The target was an RES domain-containing protein from Gammaproteobacteria.

Target sequence: MTSFRLVDEDYLESAFSGDGARLYGGRWNTPGVAVIYTAQSLSLAQLELLVHLEADDVLRRHWRYFAVEVDSRAILVCESWADLPPDYAAWPAPASTRALGERWIAESVSVGLSVPSAVTPGEHNILLNPAHPGYAAAVVVGAPRPLRLDRRLVKG

Starting nanobody, numbered sequentially along its chain: QVQLVESGGGLVQAGGSLRLSCVVSGSISDLNIMGWYRQAPGKQRELVAAIYIQDFISYVDSVKGRFTISKDNAKKTVYLQMNSLKPEDTADYFCNLRDLLLKGRQVWGQGTQVTVSS

Modelled complex:
């Protein structure tokens, strides 16, 4: 399957290191572990970006996106493995989703984990574990492509 | 209680083949990971091959194209077919099972020795 990762072009070399999540944590990981966040669609990737940035920052940066090919057998649907925490979409990110992602990493359960988006109901993000022994066999990263963000998405 | 019993190790000349078997006793869930690890004298134990959930399979680079992991669910057995064996494949080989629904417990087999002579 194809998933998408959107980055500032200044960070292209580290786009698939998982260092951002390792340093700062994310909804599904505590600091200290590398996780790569991708979205099921490029439109979802843009929405996930927009909920975290000010309009001036979004418009000033030069965005790139990657199409990421992931072997579908290497992607576990979260709900097939564990009960989804009822507060998974809470803001700020709850301890429950971080604990579940930490277990997923610590047990090397799968290369990828499909988790529900807190931003768009019914859509999913694909987490990737770059330290998983099967990562290189399961994941093929495409060349970065420019993304021109439509100015109408950023008002104010 | 889950137990793993390996067999099929032995002495073989370089270029030869061996098939390792790992028989699982006890109850396991459908959400499990089974794999083969090896440990050469003076080295750390390394993963050789694993069958993950949904039958995703991975190999360490040094054995790709030569080794094949497979399973037979009816016999509750995991195999490692080792072809084109090299002296650097000499090690103790261990079967491992992780049952993801039984609270993440790992089970190891006793090991089977593989020795590849030149």

All structures and binding effects described here were model predictions, and experiments might show something different.

## Mutant 1: position 52

With binder tyrosine 52 changed to methionine, predicted binding deteriorated sharply relative to the starting nanobody, which remained the template (the best design so far). Tyr52, in CDR2, had rested against target His132, but the mutant could not be placed confidently. A flexible chain may have been a poor substitute for the ring.

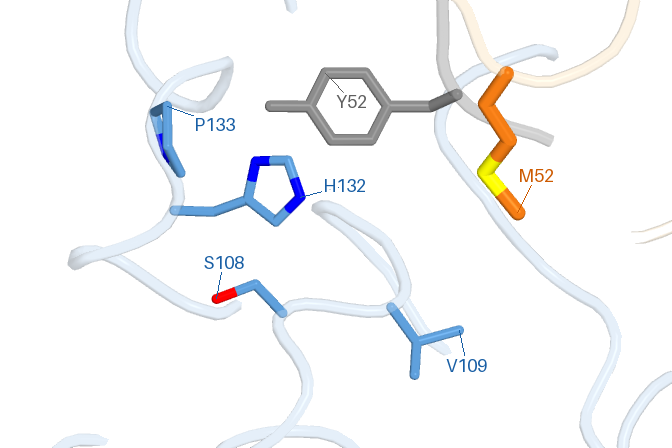
Tyrosine 52 (gray) to methionine (orange), overlaid on the template's pose beside target His132 and Pro133 (blue). Dashes in these pictures mark polar contacts in a single prediction; the discussion ignores those that don't recur across predictions.

## Mutant 2: position 31

Introducing leucine 31 to phenylalanine greatly loosened the template's modelled grip. Leu31, in CDR1, had leaned on target Trp81. No reliable pose emerged with phenylalanine, perhaps because the larger, stiffer side chain did not fit.

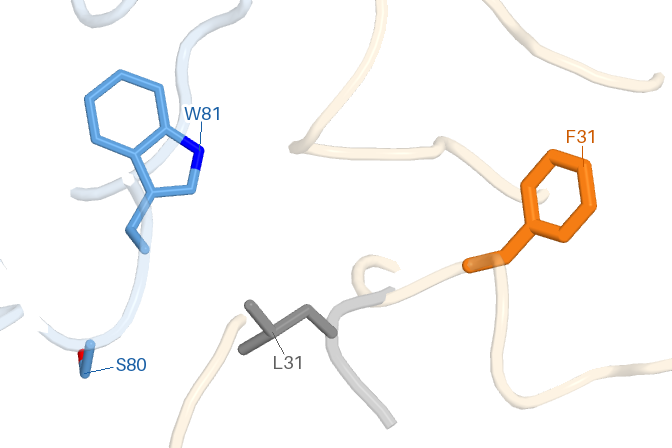
Leucine 31 to phenylalanine, overlaid on the template's pose near target Ser80 and Trp81.

## Mutant 3: position 98

Arginine 98 to leucine was predicted to reduce affinity severely. Arg98, in CDR3, had hydrogen-bonded to the backbone of target Glu107. Leucine's side chain cannot donate such a bond, which may explain why the mutant's placement became uncertain.

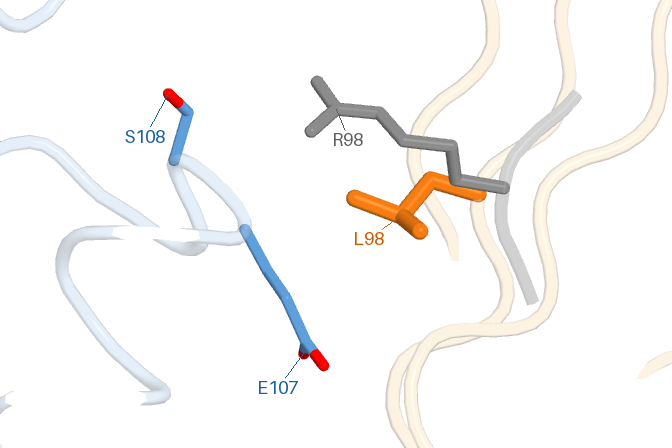
Arginine 98 to leucine, near target Glu107 and Ser108.

## Mutant 4: CDR2 and CDR3

The mutant combining tyrosine 52 to aspartate, leucine 100 to histidine, leucine 101 to asparagine and glycine 104 to leucine was a far weaker predicted binder than the template. Binder Tyr52 and Leu100 had contacted target His132 and Val109, while binder Leu101 and Gly104 had grazed target Trp81 and Glu107. No convincing complex formed. Lost hydrophobic packing was a plausible cause, though no single mutation could be blamed.

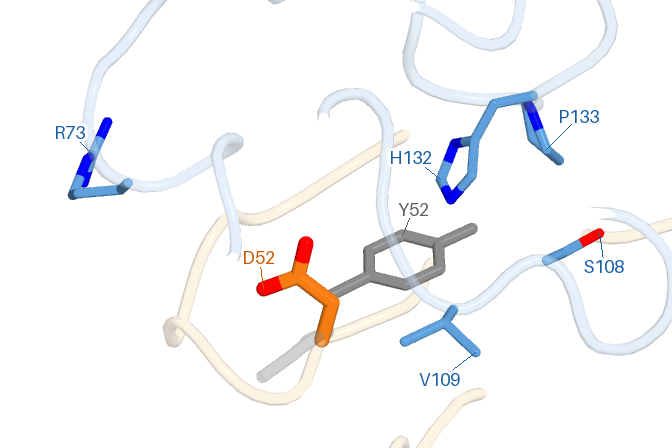
Tyrosine 52 to aspartate, overlaid on the template's pose near target Val109 and His132.

## Mutant 5: position 52

For tyrosine 52 to phenylalanine, computed binding deteriorated steeply. A ring remained available to meet target His132, yet the pose was unreliable. This suggested that tyrosine's hydroxyl mattered, although the contacts did not show why.

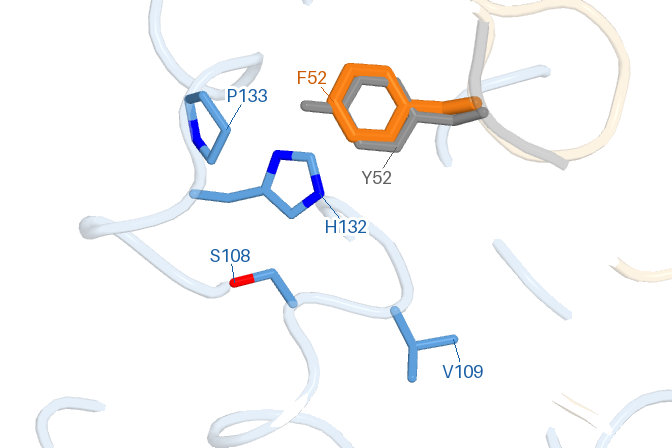
Tyrosine 52 to phenylalanine, near target Val109 and His132.

## Mutant 6: all three CDRs

Grafting isoleucine 33 to leucine, aspartate 55 to lysine, phenylalanine 56 to leucine and leucine 100 to tyrosine onto the template greatly loosened its predicted grip. Binder Phe56 had covered target Asp71, Arg73, Ala74, Gly134, Ala137 and Ala138. Binder Ile33 had brushed target Ser108 and Val109, Asp55 had skimmed target Arg73, and Leu100 had rested on target Val109. The mutant lacked a dependable pose. Removing the broad Phe56 ring may have contributed, as may putting lysine near a positive arginine.

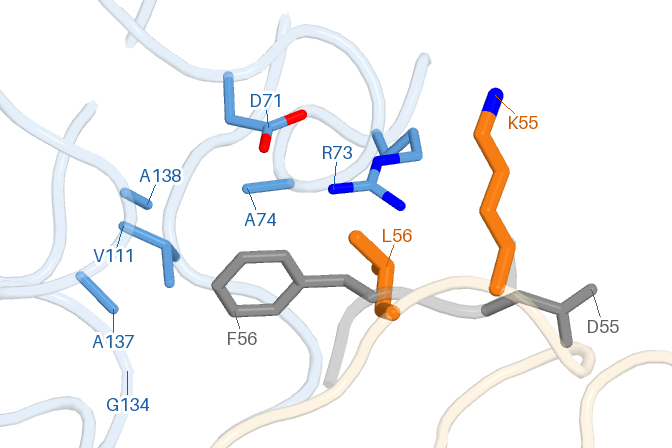
Phenylalanine 56 to leucine and aspartate 55 to lysine, overlaid on the template's pose near target Arg73, Ala74 and Gly134.

## Mutant 7: positions 58 and 98

Serine 58 to valine with arginine 98 to lysine was predicted to enhance affinity, and this mutant became the template. Ser58, in CDR2, had only grazed target Gly134, whereas Val58 sat against both Pro133 and Gly134. Binder Lys98 kept the hydrogen bond to the target's Glu107 backbone. Valine's nonpolar branches probably suited the proline surface, but the two mutations' contributions were not separated here.

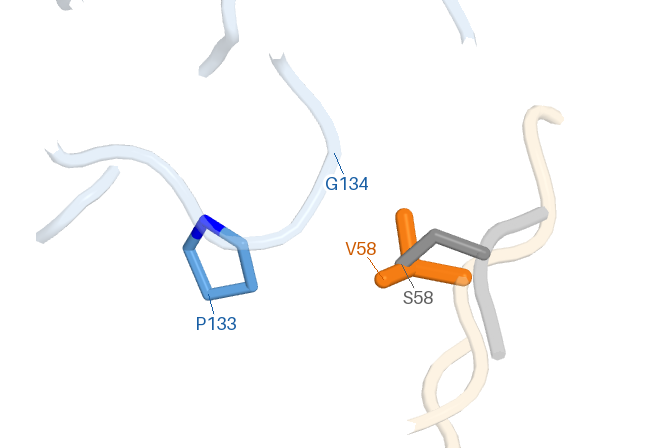
Serine 58 to valine, near target Pro133 and Gly134.

## Mutant 8: position 105

The arginine 105 to tyrosine mutant was a much weaker predicted binder than the new template. Arg105, in CDR3, had made no lasting contact with the target, and the mutant had no clear placement. The contacts did not explain the loss.

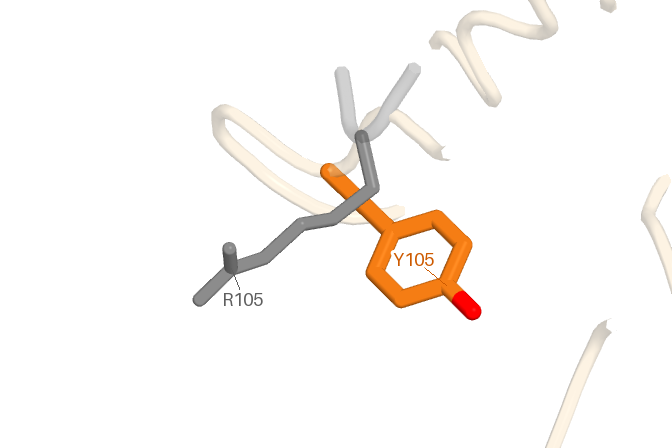
Arginine 105 to tyrosine, with no target residue close enough to draw.

## Mutant 9: position 53

With isoleucine 53 changed to tryptophan, modelled binding fell far below the template's. Ile53, in CDR2, had made a hydrophobic contact with Leu76 on a target strand. The mutant found no trustworthy pose, possibly because the bulky indole crowded that site.

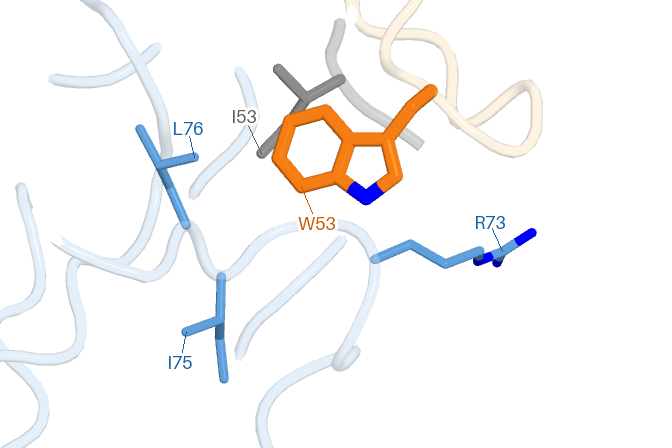
Isoleucine 53 to tryptophan, near target Arg73, Ile75 and Leu76.

## Mutant 10: position 104

Introducing glycine 104 to serine improved the predicted grip and was carried into the template. Gly104, in CDR3, had lightly touched target Arg103 and Glu107, while serine formed a hydrogen bond to Glu107. A small hydroxyl group plausibly suited this polar helix surface, although that did not make the bond essential.

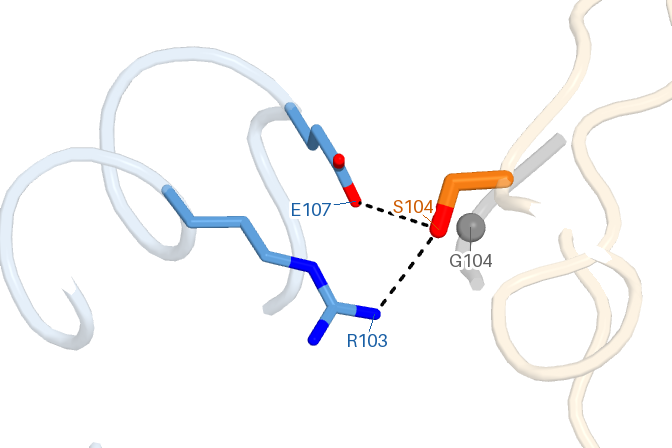
Glycine 104 to serine, near target Arg103 and Glu107.

## Mutant 11: positions 53 and 104

Isoleucine 53 to proline with serine 104 to glycine was predicted to reduce affinity greatly. The mutations removed the side chains that had met target Leu76 and Glu107, and no well-defined complex resulted. Either loss, or altered loop flexibility, could have been responsible.

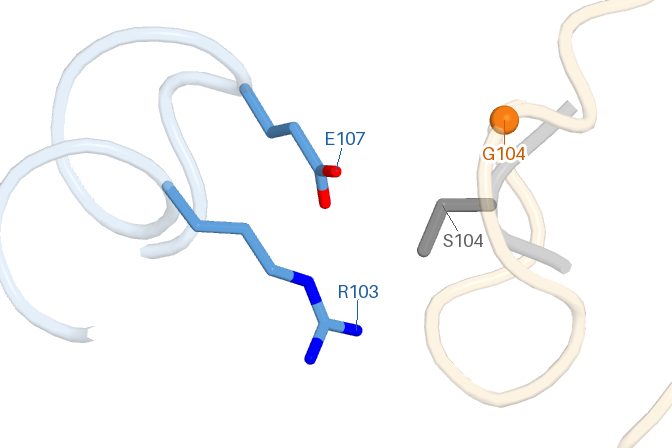
Serine 104 to glycine, overlaid on the template's pose near target Arg103 and Glu107.

## Mutant 12: positions 30 and 104

The mutant pairing aspartate 30 to serine with serine 104 to glycine was about equal in predicted binding to the template, which was retained. Binder position 30, in CDR1, made no persistent target contact in either form, and Gly104 lost the bond to target Glu107. Either that bond was dispensable or Ser30 compensated indirectly.

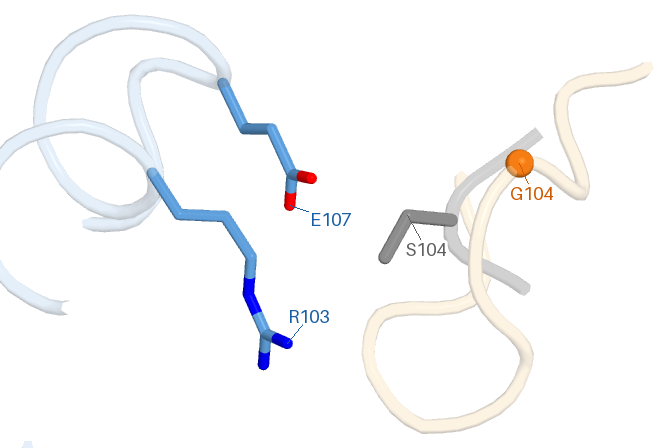
Serine 104 to glycine, near target Arg103 and Glu107.

## Mutant 13: position 58

For valine 58 to alanine, computed binding deteriorated. Alanine scarcely reached target Pro133 and Gly134, and a new contact between binder Phe56 and target Val111 did not make up the difference. Serine had also made little contact here, suggesting that valine's extra nonpolar bulk was useful.

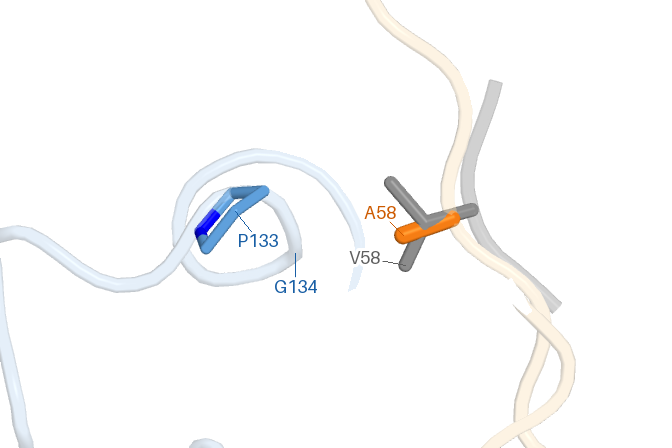
Valine 58 to alanine, near target Pro133 and Gly134.

## Mutant 14: positions 52 and 104

Grafting tyrosine 52 to valine and serine 104 to asparagine onto the template severely loosened its modelled grip. The original side chains had engaged target His132 and Glu107, respectively, and the mutant could not be positioned reliably. This fitted the earlier sensitivity of binder Tyr52, though asparagine might also have contributed.

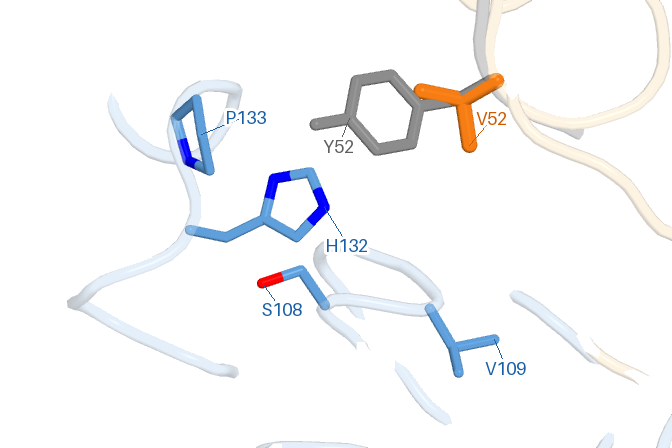
Tyrosine 52 to valine, overlaid on the template's pose near target Val109 and His132.

## Mutant 15: position 53

Isoleucine 53 to proline alone was predicted to reduce affinity sharply. The isoleucine that had met target Leu76 was gone, and the pose was uncertain even with binder Ser104 retained. In this template, proline may have offered too little packing or bent CDR2 unfavorably.

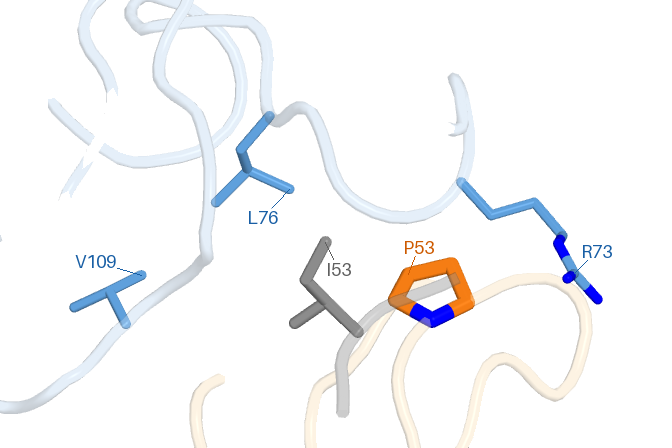
Isoleucine 53 to proline, near target Arg73, Leu76 and Val109.

## Mutant 16: all three CDRs

The mutant combining aspartate 30 to serine, isoleucine 53 to proline, leucine 102 to arginine and serine 104 to glycine was a stronger predicted binder and became the template. Binder positions 30 and 102 had no stable target contact before or after. Pro53 only brushed target Arg73 and Leu76, and Gly104 grazed target Glu107 without the hydrogen bond.

The gains appeared elsewhere: binder Phe56 reached target Val111, the binder's Leu100 backbone hydrogen-bonded to target Trp81, and binder Lys103 lay against target Arg103. Only Ser30 and Arg102 distinguished this design from mutant 11, so one or both apparently made proline acceptable, perhaps by shifting the loops.

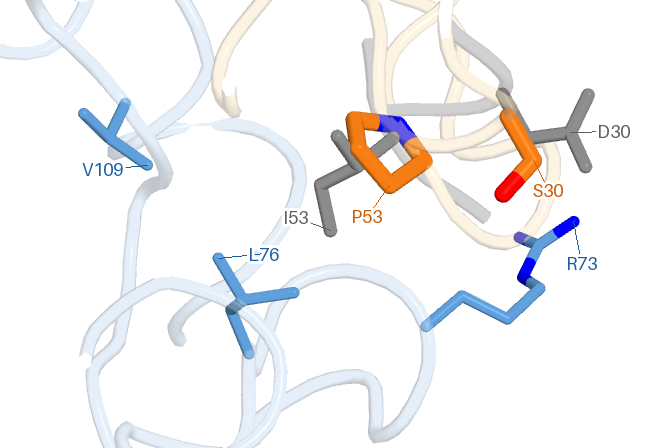
Isoleucine 53 to proline and aspartate 30 to serine, with target Arg73, Leu76 and Val109.

## What the predictions favored

Mutant 16 was the best overall, with far better predicted binding than the start. It carried aspartate 30 to serine, isoleucine 53 to proline, serine 58 to valine, arginine 98 to lysine and leucine 102 to arginine.

Final sequence: QVQLVESGGGLVQAGGSLRLSCVVSGSISSLNIMGWYRQAPGKQRELVAAIYPQDFIVYVDSVKGRFTISKDNAKKTVYLQMNSLKPEDTADYFCNLKDLLRKGRQVWGQGTQVTVSS

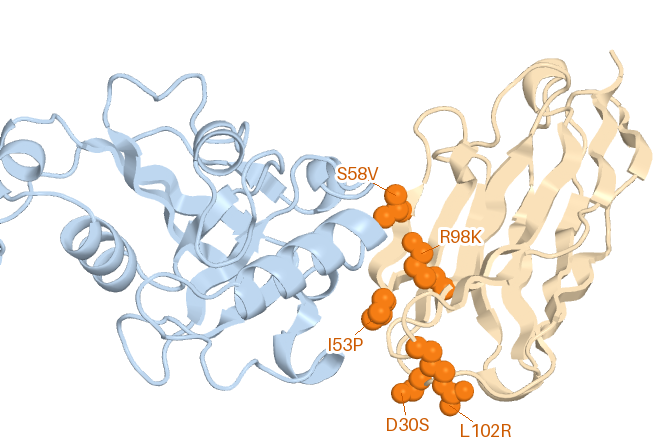
The final complex, with the target pale blue, the binder pale orange and side chains that differ from the start as orange spheres.

In CDR2, the predictions favored tyrosine at 52 against target Val109 and His132, a broad aromatic Phe56 across the patch around target Ala74 and Gly134, and a branched, nonpolar Val58 on target Pro133, which framework Leu47 also contacted. The binder's polar Gln54, never varied, bonded to the backbone of target Arg73 and Ile75.

Elsewhere, the favored design set binder Leu31 and Leu101 against target Trp81, and Leu100 against target Val109, with its backbone bonded to target Trp81 and Arg103. Binder position 98 suited a long hydrogen-bond donor, lysine or arginine, reaching the target's Glu107 backbone.

The predictions argued against replacing binder Tyr52, even with phenylalanine, and against bulky aromatics at 31 or 53, alanine at 58, leucine at 98 and tyrosine at 105. Serine at 104 helped in one setting but was not required, and proline at 53 was favored only with accompanying mutations.